The target is the ferredoxin component of the naphthalene 1,2-dioxygenase and salicylate 5-hydroxylase systems, a small electron carrier. Its site is a hydrophobic patch bordered by acidic side chains and exposed backbone, and the binder is a helical miniprotein of 93 residues. All structures and binding effects described here are computed, and none is measured.

Target sequence: MTQWLDAAAFDEIEDEDVMRFDHGGHTYAIYRVEDNVYASDGLCTHEHVQLSDGLVMGHVIECPKHNGRFDVRDGRPLCAPVCEKLKTYPAKVEGGRILIEV

Starting binder sequence: MKKLIRIVKILRDIFSEYPGNERKLQLLDELEAIIDEAAAGDEGRRDELREEFAGVQQRLRNEFLKSPFGEDHGQIERTIPFLLRIFMKRTAR

A model of the two together, with the target as the first chain:
């Protein structure tokens, strides 16, 4: 069973940026690229670091302290030799709010 | 300006992990001072701050290239020019 959660106002996230959203003891990362939003698990699969402390460059999220890189649209790893896929969640903007389905 | 501070923090953490990066850390301090002044919003200094930032960022890039890092090399190499791009974007009219 899934539900849509109201995570943030769309204007809280700048273009090519990321924010942290915590709910129910789980951490998520919310990304903005142009007019689109995306969501993933908040912890990097390489280490347990916050992706929200990293850098969004285009559709790529880079971990803050190592070369973990993922496409925010589907979570596929871009650090080919050793990377696990990042779990992503549906996200949308309605009425100026960012909603994610978890 | 939050993203700029985050970028500076990432670089500072990396450079602080090992001795011998004192010049790089000094240049990061200079970049942070420029970011702070730009955030204060003095329009009369905007063009000067953009020139100063570009100059200091270039010196940081040059210092980094003298002392490449192992596993962090690619991340630093992408992040330094990205820092300049974001500053220019955030201070554009």
């Amino acid at each position: 069973m899934t539900q849509w959660l109201d995570a943030a106002a769309f204007d809280e996230i700048e273009d090519e940026d990321v924010m942290r959203f915590d709910h129910g003891g789980h951490t998520y990362a919310i990304y903005r690229v142009e007019d689109n939003v995306y969501a993933s698990d908040g912890l990097c699969t390489h280490e347990h670091v916050q992706l929200s402390d990293g850098l969004v460059m285009g559709h790529v999220i880079e971990c803050p302290k190592h070369n973990g890189r993922f496409d925010v649209r589907d979570g596929r790893p871009l650090c080919a030799p050793v990377c696990e896929k990042l779990k992503t969640y549906p996200a949308k903007v309605e009425g100026g709010r960012i909603l994610i389905e978890v | 300006m939050k993203k700029l501070i985050r970028i500076v923090k990432i670089l500072r953490d990396i450079f602080s992990e090992y001795p011998g990066n004192e010049r790089k850390l000094q240049l990061l301090d200079e970049l942070e001072a420029i970011i702070d002044e730009a955030a204060a919003g003095d329009e009369g200094r905007r063009d000067e701050l953009r020139e100063e930032f570009a100059g200091v960022q270039q010196r940081l890039r040059n210092e980094f290239l003298k002392s490449p890092f192992g596993e962090d090399h690619g991340q630093i190499e992408r992040t330094i020019p990205f820092l300049l791009r974001i500053f220019m974007k955030r201070t554009a009219r």

Binder helices 1 and 4 cover target L55, M57 and P64, while basic side chains reach the target's acidic stretch of E14, D15, E16 and D17, as well as E62. Each mutant is made from and compared with the reference, the best design so far, which is initially the starting binder.

What does I7L/I10A do, given that binder I7 rests on target L55 and binder I10 on target L55 and P64? The mutant is predicted to bind worse, and no reliable bound structure emerges. Alanine probably leaves part of the hydrophobic patch uncovered, although the different branching of leucine could also contribute.

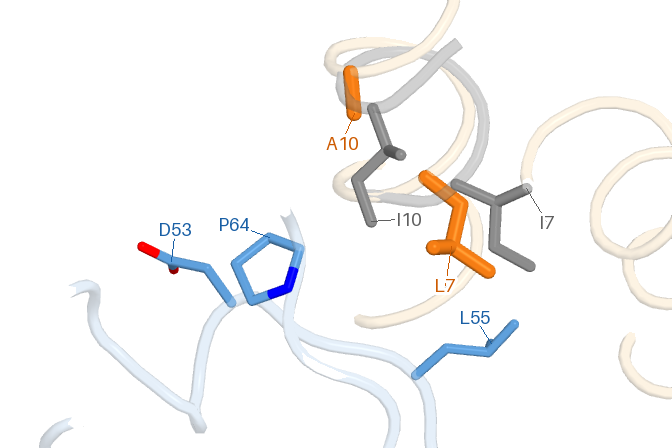
I7L/I10A near target D53, L55 and P64, with old side chains in gray, new ones in orange and target residues in blue. Only one of the repeated predictions is pictured each time, with dashes for its possible hydrogen bonds; the description keeps to bonds found in a majority of the models.

Binder R78 forms a salt bridge with target E62, hydrogen bonds to N67 and lies near the like-charged R69, while binder K89 pairs with target D15. How does R78L/K89R fare? It is inferior by the score, and its placement is uncertain. Leucine cannot make the polar contacts of R78, whereas K89R keeps its charge, so R78L is the likelier cause.

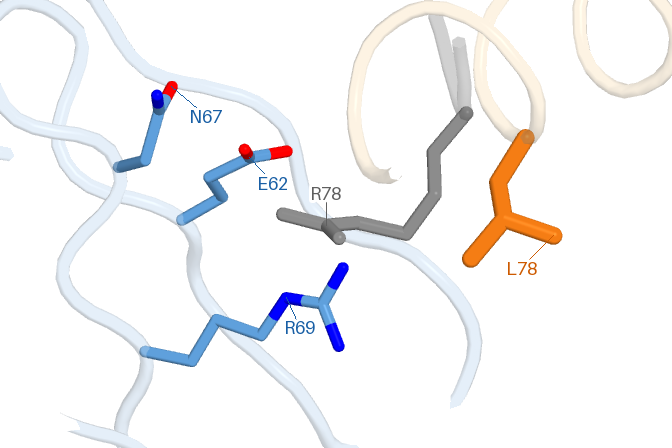
R78L beside target E62, N67 and R69.

What follows from R85Y, at a helix 4 arginine that forms a salt bridge with target E16? Predicted binding is worse. The tyrosine's contacts cannot be assigned, but a neutral ring is presumably a poor replacement for a positive charge facing the acidic stretch.

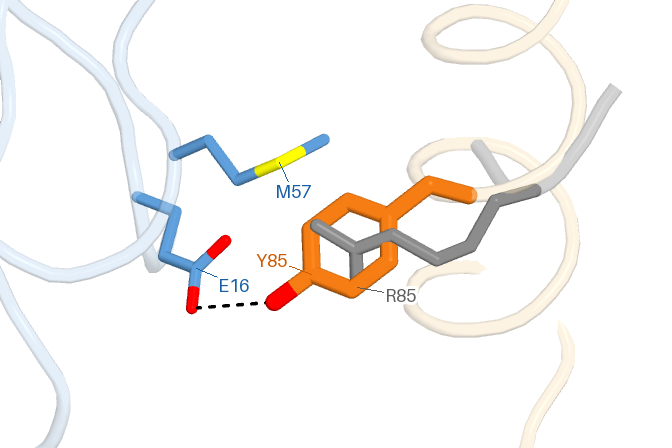
R85Y with target E16 and M57.

Binder E71, in a loop, grazes target N67, and binder F82 on helix 4 lies against target M57. What is the effect of E71W/F82D? This pair is predicted to bind worse, without a dependable model of the complex. Putting a carboxylate against methionine is probably costly, though the tryptophan's share is unknown.

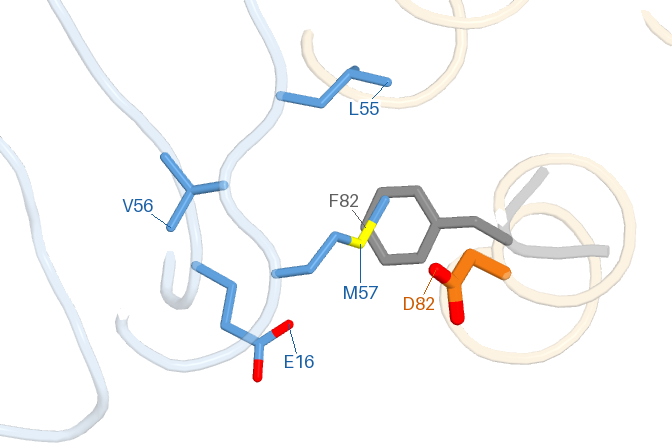
F82D, from E71W/F82D, with target E16, L55, V56 and M57.

And F82D/K89R, which alters the binder residues facing target M57 and D15, respectively? By the score it is far inferior, and its binding geometry is unresolved. Both mutants containing F82D lose ground, which suggests that this position needs a hydrophobic side chain, although neither tests the mutation alone.

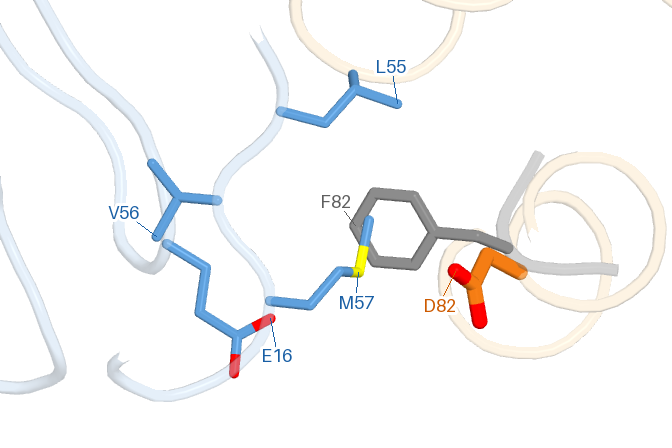
F82D, from F82D/K89R, with target E16, L55, V56 and M57.

What happens when R78G removes the side chain that engages target E62 and N67? The mutant is predicted to bind worse and cannot be placed with confidence. Here the loss belongs to position 78 alone. The missing polar contacts are a plausible reason, and glycine may also loosen helix 4.

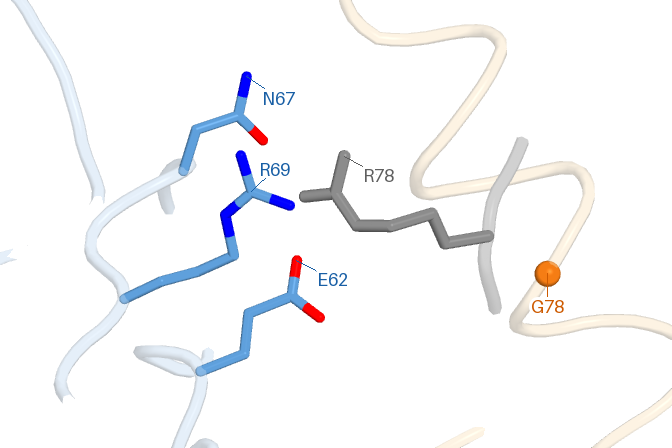
R78G near target E62, N67 and R69.

Binder E17 on helix 1 only brushes target K65, whereas binder R90 on helix 4 forms a salt bridge with target E14. Where does E17D/R90F stand? It is inferior to the reference by the score, with no trustworthy contacts to inspect. Losing the charge pair seems more consequential than shortening a peripheral acid, but the two effects are not separated.

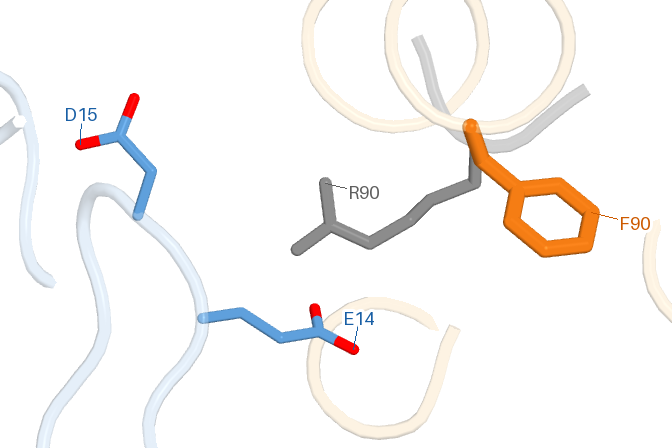
R90F beside target E14 and D15.

How does G74S/R78Y compare, when binder G74 has no lasting target contact and binder R78 reaches target E62 and N67? Binding is predicted to be worse, and the bound arrangement is in doubt. Tyrosine, like leucine and glycine, offers no charge to target E62, a possible common cause, though the serine may matter too.

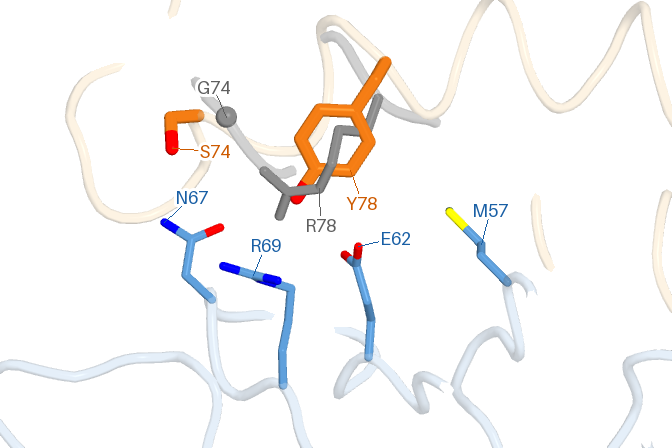
G74S/R78Y laid onto the reference's pose, with target M57, E62, N67 and R69.

Binder Q75 on helix 4 hydrogen bonds to the backbone of target C63, P64 and H66 and leans on K65. What does Q75I do? The mutant is predicted to bind about as well, so the starting binder remains the reference. The isoleucine settles against target E62 and P64, and binder R78 gains contact with target M57. Nonpolar packing may compensate for the lost hydrogen bonds.

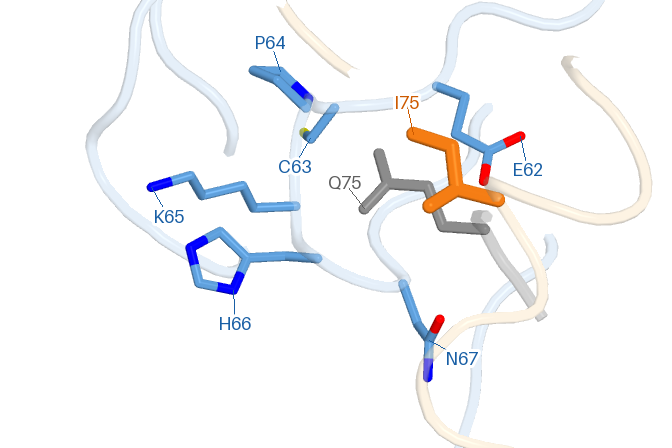
Q75I against the target segment from E62 to N67.

What comes of I5Y, at a helix 1 position with no steady contact with the target? It is predicted to bind far better and becomes the reference. The tyrosine makes no steady contact either. Nearby, binder K3 gains a salt bridge with target E14, a hydrogen bond to the D15 backbone and packing against D17, while losing its bond to the V56 backbone. An indirect effect on how helix 1 sits is possible, but the contacts do not clearly explain so large a gain.

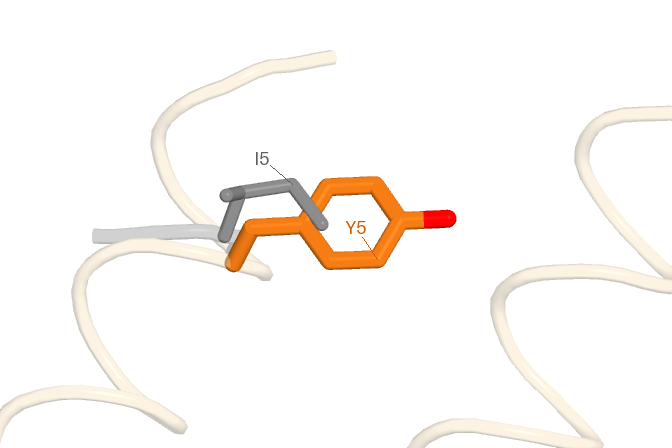
I5Y, with no target residue close enough to be drawn.

With I5Y in place, binder R78 lies along target M57 and R69 and still pairs with E62, while binder M1 has no stable partner. How does M1R/R78N perform? It is far inferior by the score. The new arginine finds no lasting contact, and the asparagine scarcely reaches target M57. Binder K3 also loses target E14, and binder F82 loses its packing on target L55. As with the other replacements of R78, the loss of a long, positive side chain is the likely reason.

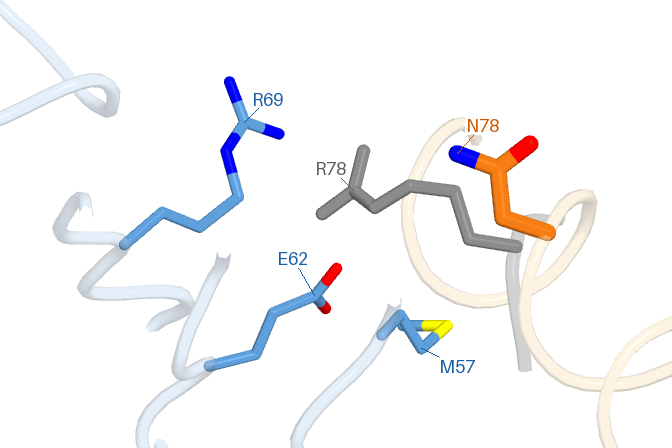
R78N with target M57, E62 and R69.

What about D72P/F82P in helix 4, where binder D72 skims target H66 and binder F82 covers target L55 and M57? This mutant is predicted to bind far worse. Binder P72 has no steady contact and P82 hardly meets target M57, while binder K3 shifts from target E14, D15 and D17 toward L55 and V56. Proline lacks a backbone NH and tends to disrupt helices, so distortion may add to the loss of the aromatic ring.

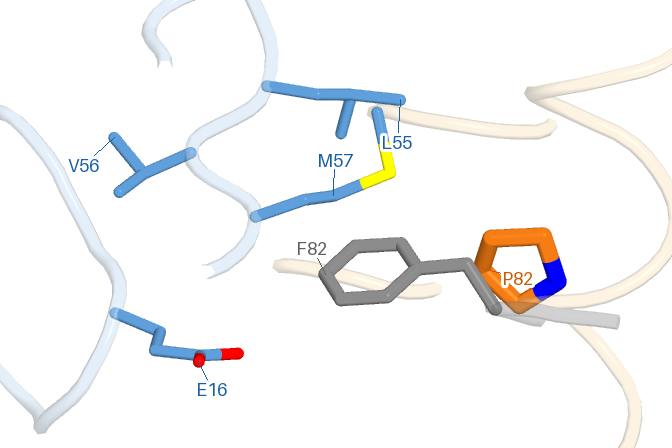
F82P near target E16, L55, V56 and M57.

Binder R61 on helix 3 makes no sustained contact with the target. What is the result of R61H? The score is essentially unchanged, and the mutation is not kept. The histidine also stays out of the interface. Binder K3 loses its salt bridge with target E14, which suggests that this bridge contributes little.

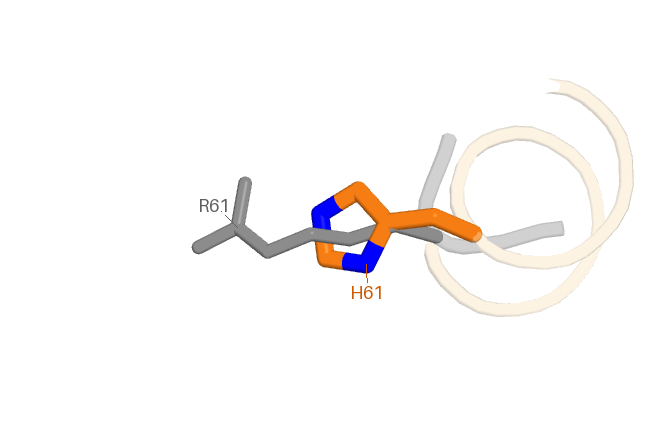
R61H, with no target residue near enough to show.

On helix 1, binder K3 pairs with target E14, hydrogen bonds to the backbone of D15 and E16 and touches D17, while binder I7 sits on target L55. How does K3A/I7A turn out? It is superior by the score, and both mutations join I5Y in the reference. Binder A3 only grazes target E16, D17 and L55, but binder A7 still rests on target L55. On helix 4, binder I86 gains packing and K89 a salt bridge with target E16, and binder R90 gains packing on target E14. Smaller side chains may let helix 4 settle against the acidic stretch, although neither mutation can be credited alone.

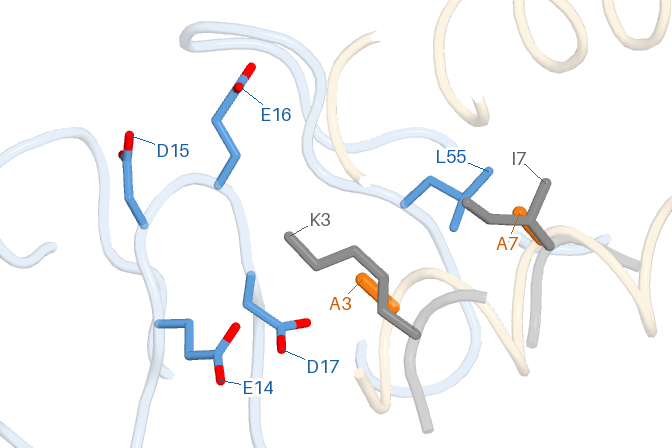
K3A/I7A with target E14, D15, E16, D17 and L55.

Now that binder I86 lies against target E16, what does I86M do? Predicted binding stays about level, and the reference keeps isoleucine. Methionine meets the same target residue, so either nonpolar shape seems able to supply this contact.

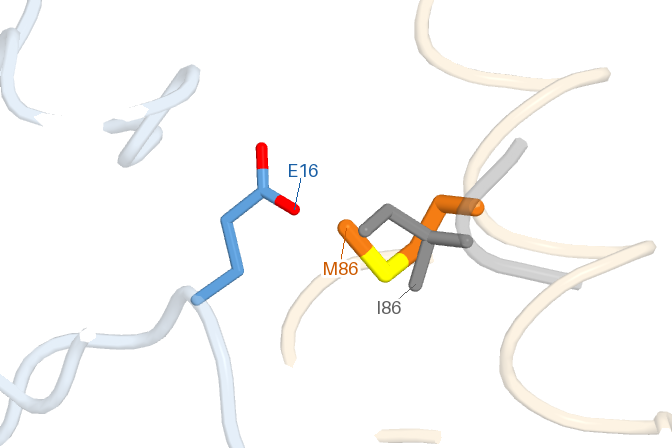
I86M beside target E16.

In this reference, binder Q75 hydrogen bonds to the backbone of target P64. Where does Q75L fall? It is roughly equal by the score and is not carried forward. Leucine lightly touches target E62, C63, P64 and N67, and binder E71 gains a backbone hydrogen bond to target N67. Together with Q75I, this suggests that the glutamine's hydrogen bonding brings little net benefit, perhaps because water serves those groups about as well.

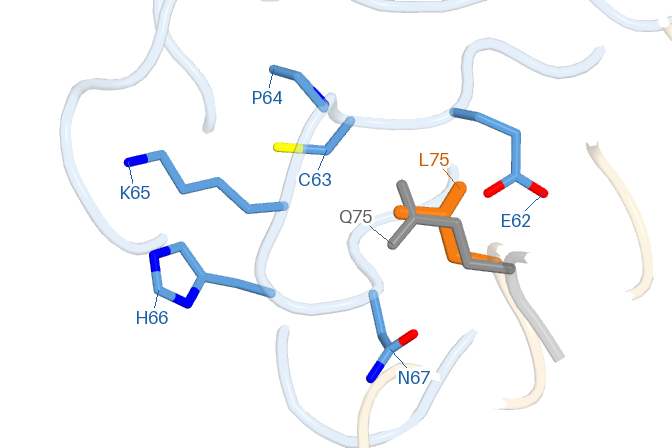
Q75L against the target segment from E62 to N67.

What is the effect of A54S, at a helix 3 alanine with no regular partner on the target? The mutant is predicted to bind much like the reference, which stays as it is. Serine gains no steady contact, and such a small change outside the interface probably goes unfelt.

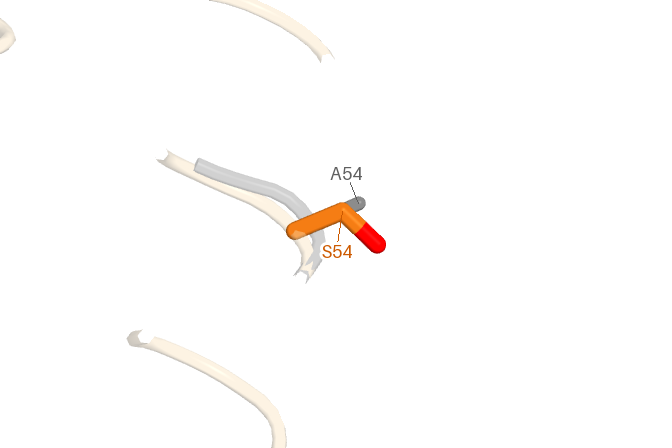
A54S, with no target residue within drawing range.

Binder A3 makes only glancing contact with target E16, D17 and L55. How does A3H fare? It is predicted to bind worse, so alanine stays. Histidine hydrogen bonds to the backbone of target E16 and V56 and presses against D17, L55 and V56, yet binder I86 loses its packing on target E16. Bulk at position 3 may hinder the seating of helix 4, which would also fit the result of K3A/I7A. A side chain can gain contacts while the interface as a whole suffers.

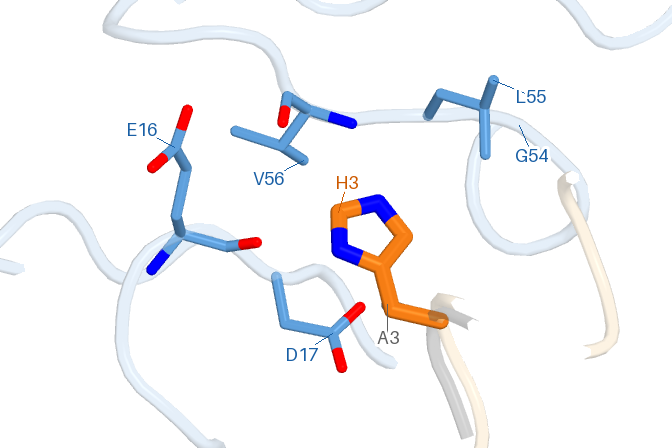
A3H among target E16, D17, G54, L55 and V56.

On helix 1, binder K2 just reaches target D17, while binder R6 forms a salt bridge with target D17, rests on D53 and hydrogen bonds to the G54 backbone. What does K2R/R6K bring? By the score it is comparable to the reference, and it is not adopted. Binder R2 pairs with target D17 and bonds to the backbone of V18 and S52. Binder K6 keeps the arginine's partners and adds the backbone of target S52. Both mutations preserve charge, which may matter more here than the extra hydrogen bonds.

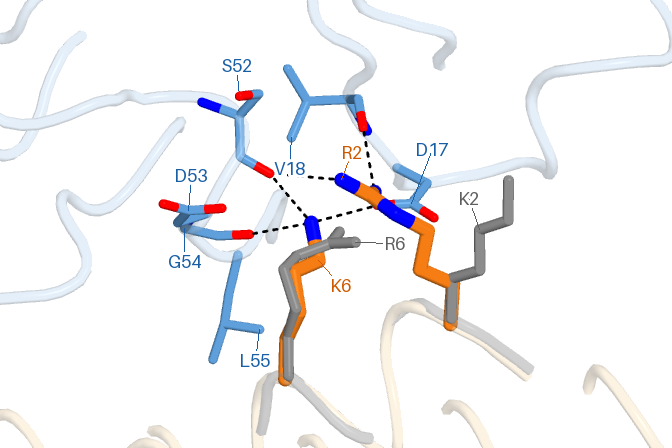
K2R/R6K with target D17, V18, S52, D53, G54 and L55.

The best design overall is K3A/I5Y/I7A, which is predicted to bind far better than the starting binder and has a confidently modelled interface.

Its sequence: MKALYRAVKILRDIFSEYPGNERKLQLLDELEAIIDEAAAGDEGRRDELREEFAGVQQRLRNEFLKSPFGEDHGQIERTIPFLLRIFMKRTAR

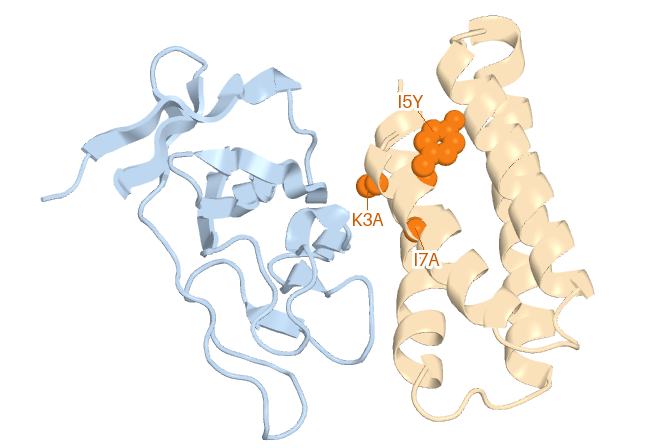
The final complex, with the target in pale blue, the binder in pale orange and the side chains of K3A/I5Y/I7A as orange spheres.

The predictions favor a binder that covers the hydrophobic patch with nonpolar groups and meets the surrounding acids with positive charge. At the center, binder A7, I10, T79 and F82 share target L55, with binder I10 extending to target P64 and binder F82 to target M57. Substantial hydrophobic side chains appear preferable at positions 10 and 82, although the evidence comes from double mutants. Around them, long basic side chains pair binder R6 with target D17, R78 with target E62, R85 with target E16, K89 with target D15 and E16, and R90 with target E14. Single mutants support arginine at 78 and 85 most directly, and lysine appears acceptable at 6 alongside K2R.

The predictions also favor alanine at binder positions 3 and 7 together, and tyrosine at 5 even though it has no steady target contact. Positions 54, 61, 75 and 86 tolerate the replacements tried without benefit. The changes to avoid are removing positive charge from helix 4, putting an acid or proline at position 82, and crowding position 3, even with a side chain that adds hydrogen bonds.